Interviewer: The target is an HK97 gp10 family phage protein from bacteria.

Target sequence: MTKLAEVLNSPAKKSQVVDDCLQLIDAEVADKGGLSGMALKAGYKAVQGVKPGFVKKVVHDLLPEFADAVDPVYQEAMANEKPVGPHFIANKGRVAEGLLAITDGKAERSTNKLVKKTYSKLRGTAKGHVEAAVPRLGGLIEKHAG

Starting minibinder sequence: ETEEEELEEELEKLIEAVKREEKKGDGEGTEEAIEKVVEYLAAELEEAADNGDTDEFFFIFFVIILKLITLLEKAEEEEEE

Folding the sequences together gives this model.
Amino acid sequence: MTKLAEVLNSPAKKSQVVDDCLQLIDAEVADKGGLSGMALKAGYKAVQGVKPGFVKKVVHDLLPEFADAVDPVYQEAMANEKPVGPHFIANKGRVAEGLLAITDGKAERSTNKLVKKTYSKLRGTAKGHVEAAVPRLGGLIEKHAG
Amino acid sequence: ETEEEELEEELEKLIEAVKREEKKGDGEGTEEAIEKVVEYLAAELEEAADNGDTDEFFFIFFVIILKLITLLEKAEEEEEE
Repeated sequence: MTKLAEVLNSPAKKSQVVDDCLQLIDAEVADKGGLSGMALKAGYKAVQGVKPGFVKKVVHDLLPEFADAVDPVYQEAMANEKPVGPHFIANKGRVAEGLLAITDGKAERSTNKLVKKTYSKLRGTAKGHVEAAVPRLGGLIEKHAG
Repeated sequence: ETEEEELEEELEKLIEAVKREEKKGDGEGTEEAIEKVVEYLAAELEEAADNGDTDEFFFIFFVIILKLITLLEKAEEEEEE
């Protein structure tokens, strides 16, 4: 079975996949209303301004790790001839936890003690927010690898 | 030790400033207040970006955004009651 990372990171697809990931982030930001939405848009704008093009580099560099994290759910859909998008949604908890495991590893390696401690306090809350993005994530993967 | 408490207090103060500017209907004032929140949070990102450290940049960004969302959701819930 071809691994999800191998499909998404292929030379033929990677540029489009990276662009689609950036558009997914934009769409998730756009869906937030009120003060939370304004703050999220401001935070995203500020991050892009820290070093122009660096958010795209982050997506580009980290794509294989995050693809590997959700590969078990992807392989289930392929093995059982299920549509990838709906299968991700039905398993959003597993998808979210897999993605957060990558972040947990980065947290362990970080030397920024304040950010690490903040993450540990918010880790439980993070899963719900990541689950909210799974419908778009599943659709993106289905488009390119399904 | 108390750095987490100081961060949380500073963010809450900045978030309250955003709420005040939005209630006044001052779009330029609202954007400026939001930029102050973001500038406070972005200082940690600059070092990671300068080092080319995409792992650390992602991690700091994720935590900053998550903290900001959490504080704003708490503030919105309190206002509704």

Designer: Every structure and binding effect discussed here is predicted by computation rather than measured in a laboratory.

Interviewer: What happens when binder Leu7 goes to Ile and Glu44 to Leu?

Designer: Predicted affinity is essentially unchanged, so the starting design remains the incumbent, our best so far. In the first helix, Ile7 rests against target Leu114 as leucine did. In the second, Leu44 cannot make glutamate's hydrogen bond to target Asn112, yet the pair carries no clear cost.

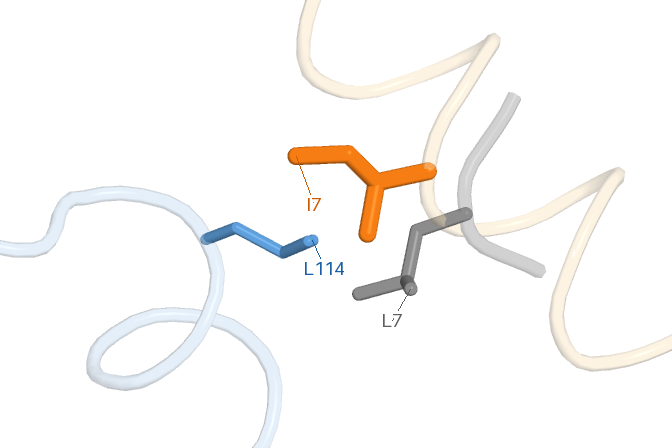
Leu7 to Ile beside target Leu114, with the old binder laid onto the new pose, the old side chain gray, the new one orange and target residues blue. In every panel, a dashed line is a polar contact in that particular model; only those that persist from model to model count as bonds in the text.

Interviewer: And Val63 to Met, in the binder's third helix?

Designer: Predicted binding is weaker, and the swap is dropped. Valine sits among target Val115, Thr118 and Tyr119, while methionine loses Val115. Binder hydrogen bonds to target Asn112 and Ser110 also disappear. A short, branched side chain probably fits here better than a long, flexible one.

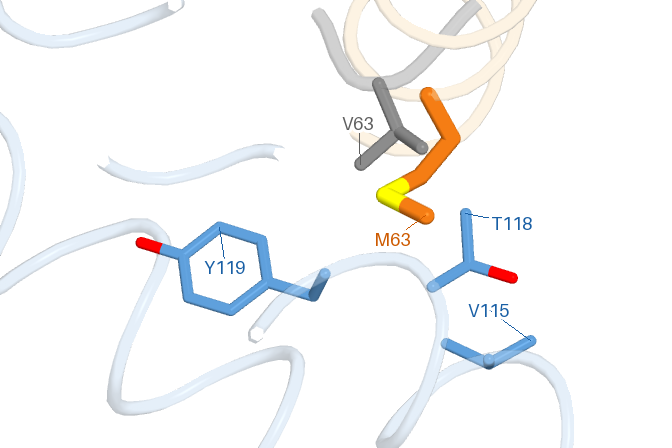
Val63 to Met with target Val115, Thr118 and Tyr119.

Interviewer: What about Phe57 to Tyr with Leu72 to Ser, both in that helix?

Designer: Predicted affinity holds about level, and the incumbent stays. Tyr57 keeps target Phe54 and Val58 but exchanges Val47 and Val50 for Val55. Ser72 gives up leucine's contacts with target Leu35 and Ala39 and hydrogen-bonds to the backbone of Ser36. Gains and losses may offset each other.

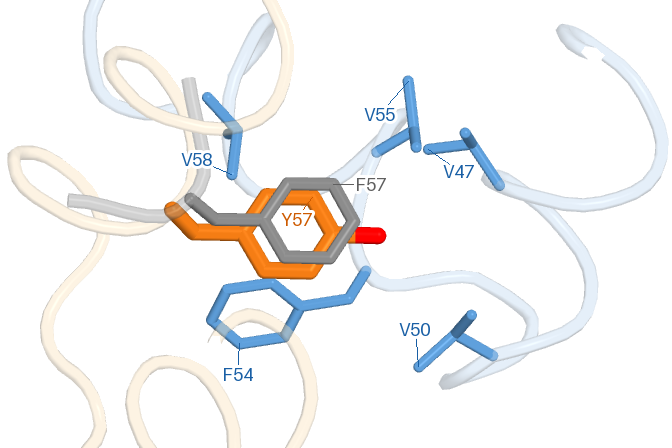
Phe57 to Tyr with target Val47, Val50, Phe54, Val55 and Val58.

Interviewer: Staying in the third helix, how does Phe61 to Gln fare?

Designer: It is predicted to stabilize the complex, and this candidate becomes the incumbent. Glutamine touches target Val47 just as the ring did, so the direct contact doesn't explain the gain. Elsewhere, binder Leu45 leaves target Val47 and Val50 for Leu114 and makes a backbone hydrogen bond to Asn112, which binder Glu44 releases. Binder Val18 also reaches target Leu35. Removing a bulky ring may let the helices settle differently.

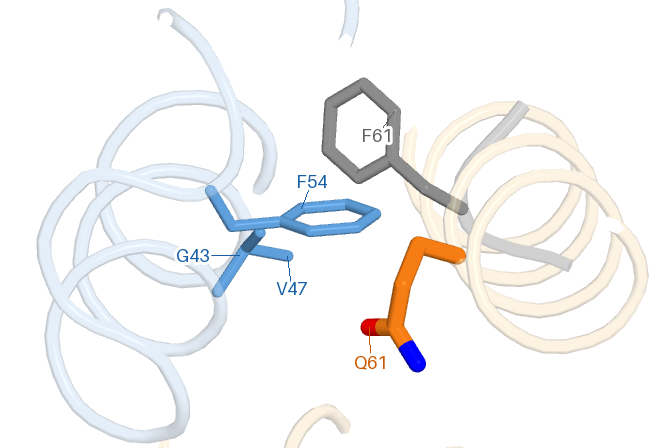
Phe61 to Gln with target Gly43, Val47 and Phe54.

Interviewer: With Gln61 in place, what does nearby Phe59 to Ile do?

Designer: Predicted affinity falls, so Phe59 stays. Its ring lies among target Lys106, Ala107, Ser110, Val115 and Tyr119. Isoleucine loses Ser110 and the binder shifts, with its Glu8 taking over Glu4's salt bridges to target Lys117 and Lys121. The broad ring seems to fill this site in a way the smaller side chain cannot.

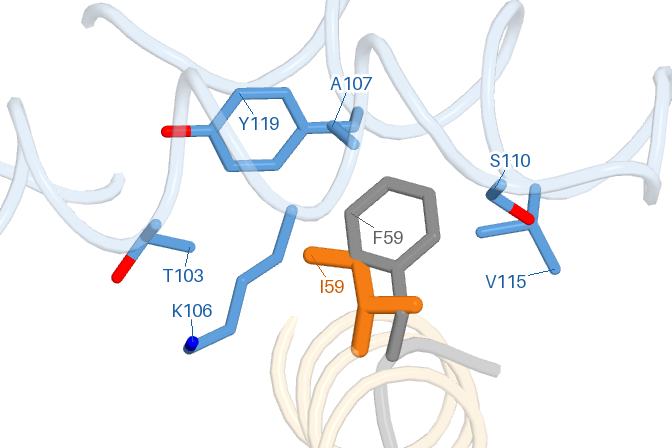
Phe59 to Ile with target Thr103, Lys106, Ala107, Ser110, Val115 and Tyr119.

Interviewer: Suppose Phe59 to Ile comes with Ile69 to Pro, further along the helix.

Designer: Predicted binding is far weaker, and neither is kept. Ile59 again misses target Ser110, and the pose moves. Ile69 touched target Lys32, Leu40 and His129, whereas proline meets Ser36, Ala39 and Leu40. Since Ile59 alone cost less, proline appears to add damage, plausibly because it lacks the backbone hydrogen that a helix needs.

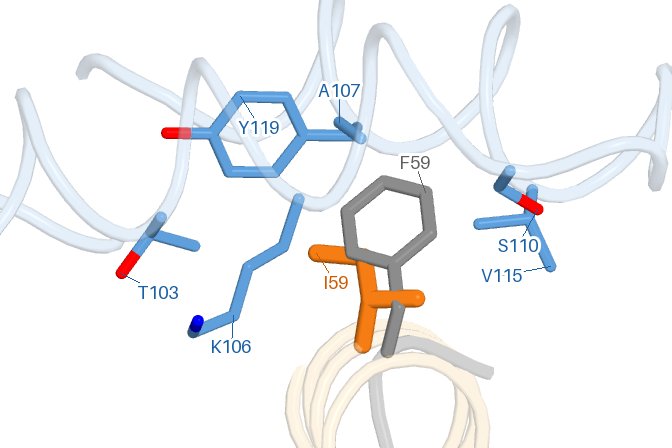
Phe59 to Ile with target Thr103, Lys106, Ala107, Ser110, Val115 and Tyr119.

Interviewer: How about Asp55 to Glu and Thr70 to Glu, toward opposite ends of the third helix?

Designer: Together they are predicted to destabilize the complex, and the incumbent stands. Glu55 preserves aspartate's salt bridges to target Lys106 and Arg109, and Glu70 still touches target Leu122. However, binder Ile69 and Glu73 both lose target Lys32, which breaks a salt bridge. This candidate cannot tell us which swap is responsible.

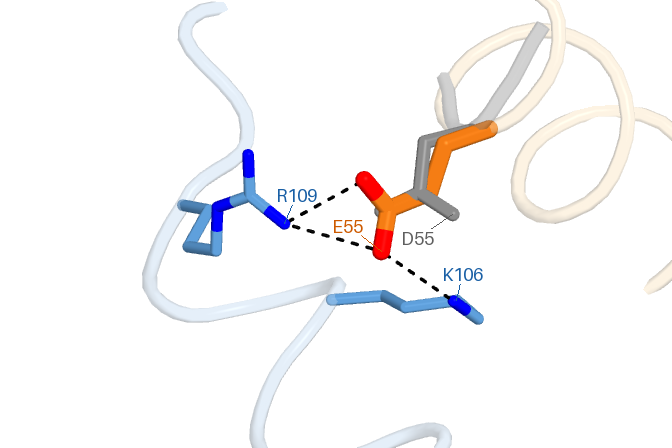
Asp55 to Glu with target Lys106 and Arg109.

Interviewer: And Asp55 to Glu paired with Ile69 to Pro?

Designer: Predicted affinity falls sharply, so both are discarded. No reliable bound arrangement emerges, leaving nothing to compare with Asp55's salt bridges or Ile69's packing. A helix disrupted by proline would fit both candidates containing it, though Glu55 may contribute here.

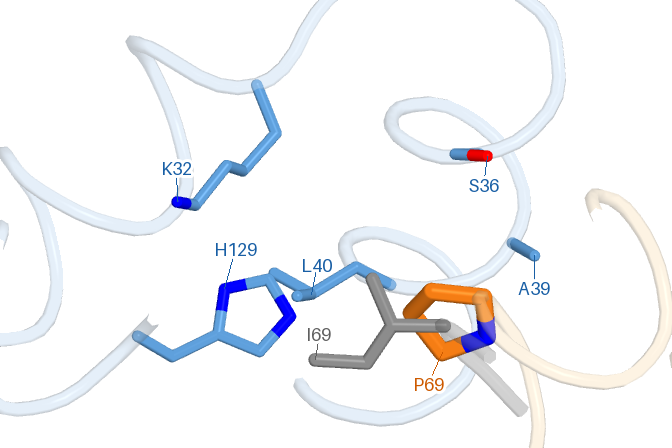
Ile69 to Pro with target Lys32, Ser36, Ala39, Leu40 and His129.

Interviewer: What does Leu72 to Trp do on its own?

Designer: Predicted binding weakens, and leucine stays. It nestles against target Leu35, Ser36 and Ala39, while tryptophan keeps only Ser36 of those and reaches Lys32. The binder shifts, and its Glu4 loses the salt bridges to target Lys117 and Lys121. The double ring is probably too bulky for a spot that accommodated serine in an earlier pair.

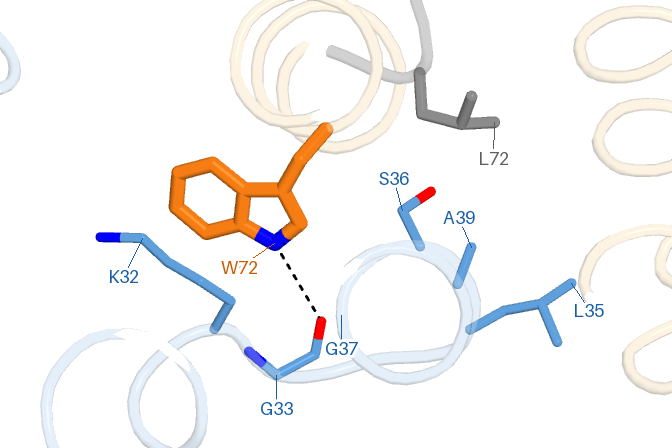
Leu72 to Trp with target Lys32, Gly33, Leu35, Ser36, Gly37 and Ala39.

Interviewer: What about Glu47 to Tyr, in a binder loop, with Phe57 to Gln?

Designer: Predicted affinity rises, and the new incumbent carries both swaps along with Gln61. Glu47 had no lasting target contact, and tyrosine only grazes target Asn112. Phe57 lay against target Val50, Lys51 and Phe54, of which glutamine retains Phe54. Meanwhile, binder Asn51 gains a backbone hydrogen bond to target Lys51, and binder Thr54 and Phe58 reach target Val58 and Thr103, respectively. The neighbors may seat better, but neither swap can claim the credit alone.

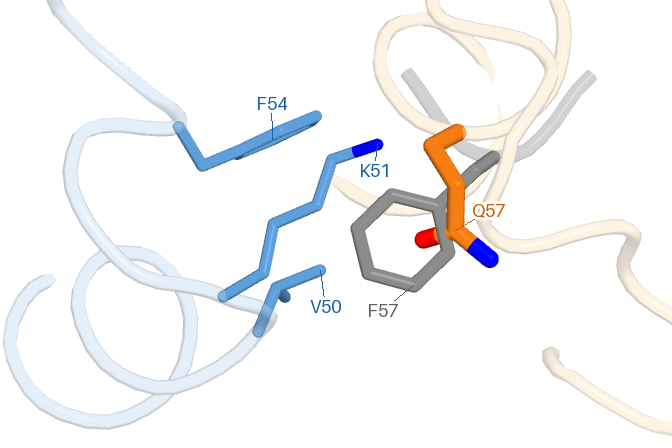
Phe57 to Gln with target Val50, Lys51 and Phe54.

Interviewer: In the binder's second helix, how does Ile34 to Met turn out?

Designer: It is predicted to destabilize the complex greatly and is set aside. Isoleucine sits against target Met38 and Ala39, but with methionine the binder has no dependable placement. Both are hydrophobic, so the compact, branched shape may be what matters, either against the target or within the binder.

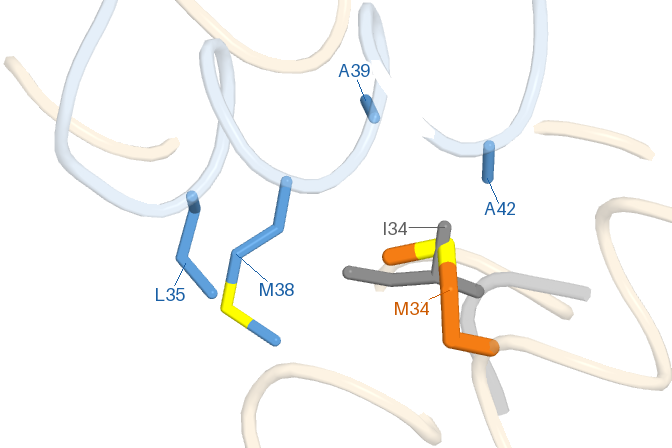
Ile34 to Met with target Leu35, Met38, Ala39 and Ala42, the variant laid onto the earlier design's pose.

Interviewer: And Glu4 to Gln, in the first helix, with Leu72 to Met?

Designer: Predicted binding is weaker, so the incumbent holds. Neutral glutamine loses Glu4's salt bridges to target Lys117 and Lys121, and nearby binder Leu7 leaves target Leu114. Met72 keeps leucine's partners, target Leu35, Ser36 and Ala39. The missing charge is a plausible cause, though methionine may share the blame.

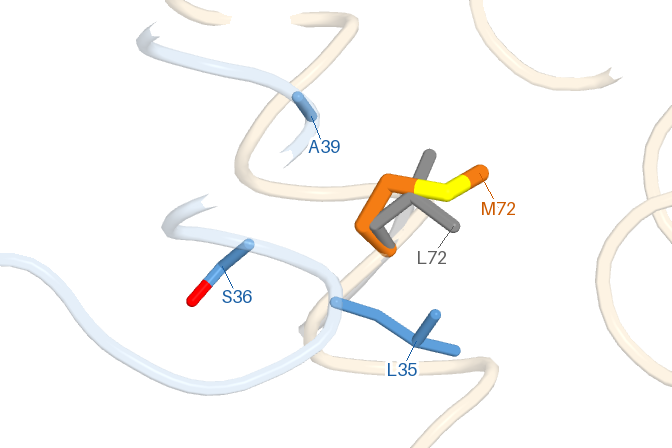
Leu72 to Met with target Leu35, Ser36 and Ala39.

Interviewer: What if Ile34 to Met is combined with Ile65 to Leu, in the third helix?

Designer: Predicted affinity falls steeply, and neither goes forward. Met34 still meets target Met38 and Ala39, and Leu65 keeps target Gly43 and Val47. Yet binder Leu7 and Leu45 both lose target Leu114, and Leu45's backbone bond to Asn112 breaks. Met34 was very costly alone, so this says little about Leu65 except that it offers no rescue.

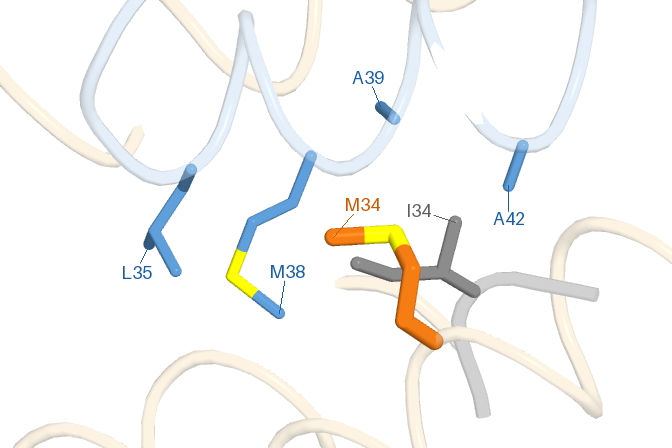
Ile34 to Met with target Leu35, Met38, Ala39 and Ala42.

Interviewer: How does Tyr40 to Val, in the second helix, do with Leu72 to Met?

Designer: The pair is predicted to destabilize the complex and is dropped. Neither residue at binder position 40 steadily touches the target, and Met72 again keeps leucine's partners. Binder Leu7 loses target Leu114, and binder Asn51 loses its backbone bond to target Lys51. Valine favors helices less than tyrosine does, which could matter, but Met72 is common to this decline and the earlier one with Gln4.

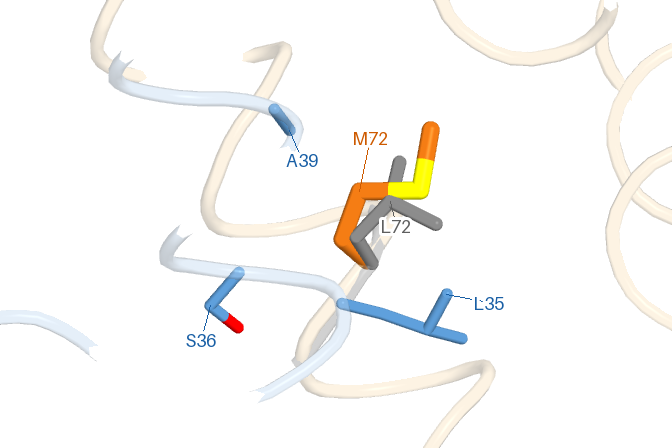
Leu72 to Met with target Leu35, Ser36 and Ala39.

Interviewer: What comes of Glu4 to Gln with Leu41 to Asn, in the second helix?

Designer: Predicted binding is much weaker, and the incumbent is unchanged. Gln4 trades the salt bridges to target Lys117 and Lys121 for contact with Leu114. Binder position 41 has no steady target partner before or after, but binder Leu7 and Leu45 come away from target Leu114. Either swap could be disturbing that region.

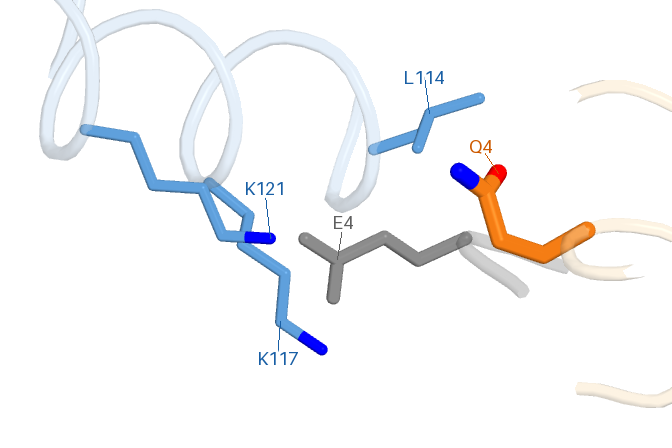
Glu4 to Gln with target Leu114, Lys117 and Lys121.

Interviewer: And Val18 to Trp, in the first helix?

Designer: Predicted affinity falls a long way, so valine stays. It touches target Leu35, whereas the tryptophan candidate yields no trustworthy pose. Such a large ring may crowd the target or the binder's own helices, but there are no reliable contacts to confirm that.

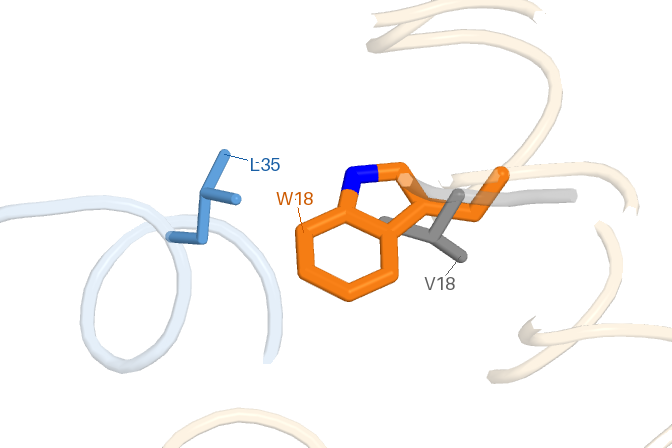
Val18 to Trp beside target Leu35.

Interviewer: What does Leu41 to Asn do by itself?

Designer: It is predicted to destabilize the complex severely and is not kept. Neither side chain makes steady target contact, yet binder Glu4 loses its salt bridge to target Lys121, binder Leu7 loses target Leu114, and binder Leu45 loses its backbone bond to target Asn112. Leucine probably supports the binder's fold, a job that suits polar asparagine poorly. This swap could account for much of the loss when it was paired with Gln4.

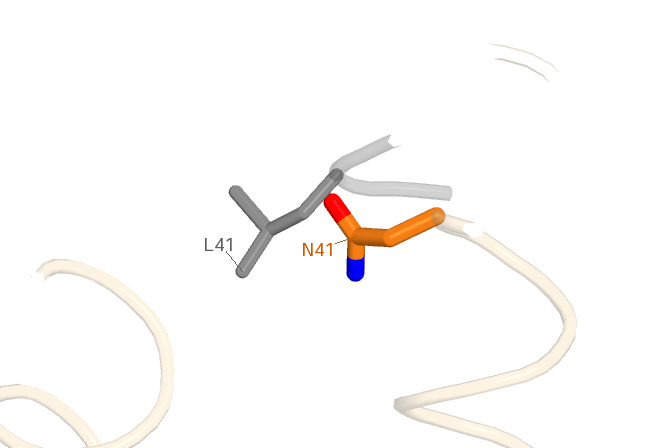
Leu41 to Asn, with no target residue close enough to be drawn.

Interviewer: And Thr70 to Glu by itself?

Designer: Predicted binding is about the same, so the incumbent remains. Glutamate touches target Leu122 as threonine did, perhaps through the carbon part of its side chain. That casts suspicion on Glu55 in their earlier pairing, although the incumbent was different then.

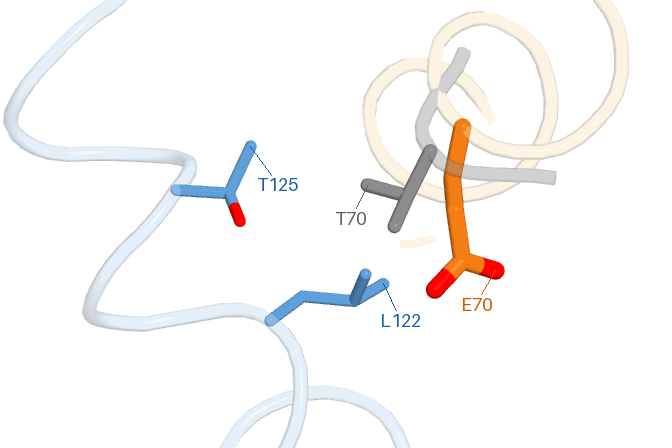
Thr70 to Glu with target Leu122 and Thr125.

Interviewer: Which design comes out best overall?

Designer: The one carrying Glu47 to Tyr, Phe57 to Gln and Phe61 to Gln. Its predicted binding is far stronger than the starting design's, and its interface is modelled with confidence.

Final sequence: ETEEEELEEELEKLIEAVKREEKKGDGEGTEEAIEKVVEYLAAELEYAADNGDTDEQFFIQFVIILKLITLLEKAEEEEEE

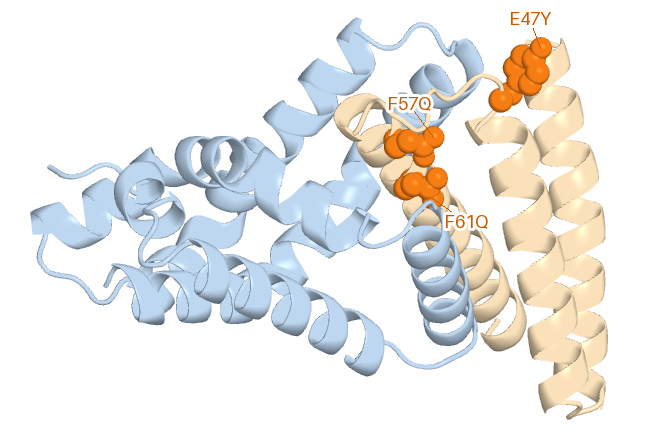
The whole final complex, with the target pale blue, the binder pale orange and side chains that differ from the start shown as orange spheres.

Interviewer: What does this target want from a binder?

Designer: The predictions favor a largely hydrophobic third helix with closely fitted side chains. That means an aromatic ring at binder position 59, between target Lys106 and Tyr119, and a small branched residue at 63, against target Val115. Ile69 and Leu72 cover the patch around target Leu35, Ala39 and Leu40. Binder Phe58, Phe62 and Leu66 also carry the interface, though they were never varied. Near target Val47 and Phe54, glutamine is favored over phenylalanine at binder position 61, and also at 57 when accompanied by Tyr47.

In the other helices, the predictions favor compact Val18 and Ile34 against the target's Leu35 to Ala39 stretch, and hydrophobic Leu41, probably for the fold. Binder Glu4 and Asp55 place negative charge beside target lysines and seem worth keeping, though they were only changed in pairs. Binder position 70 tolerates threonine or glutamate.

The swaps to avoid are proline at binder position 69, tryptophan at 18 or 72, methionine at 34 or 63, isoleucine at 59 and asparagine at 41. In these predictions, fit matters more than added hydrophobic bulk.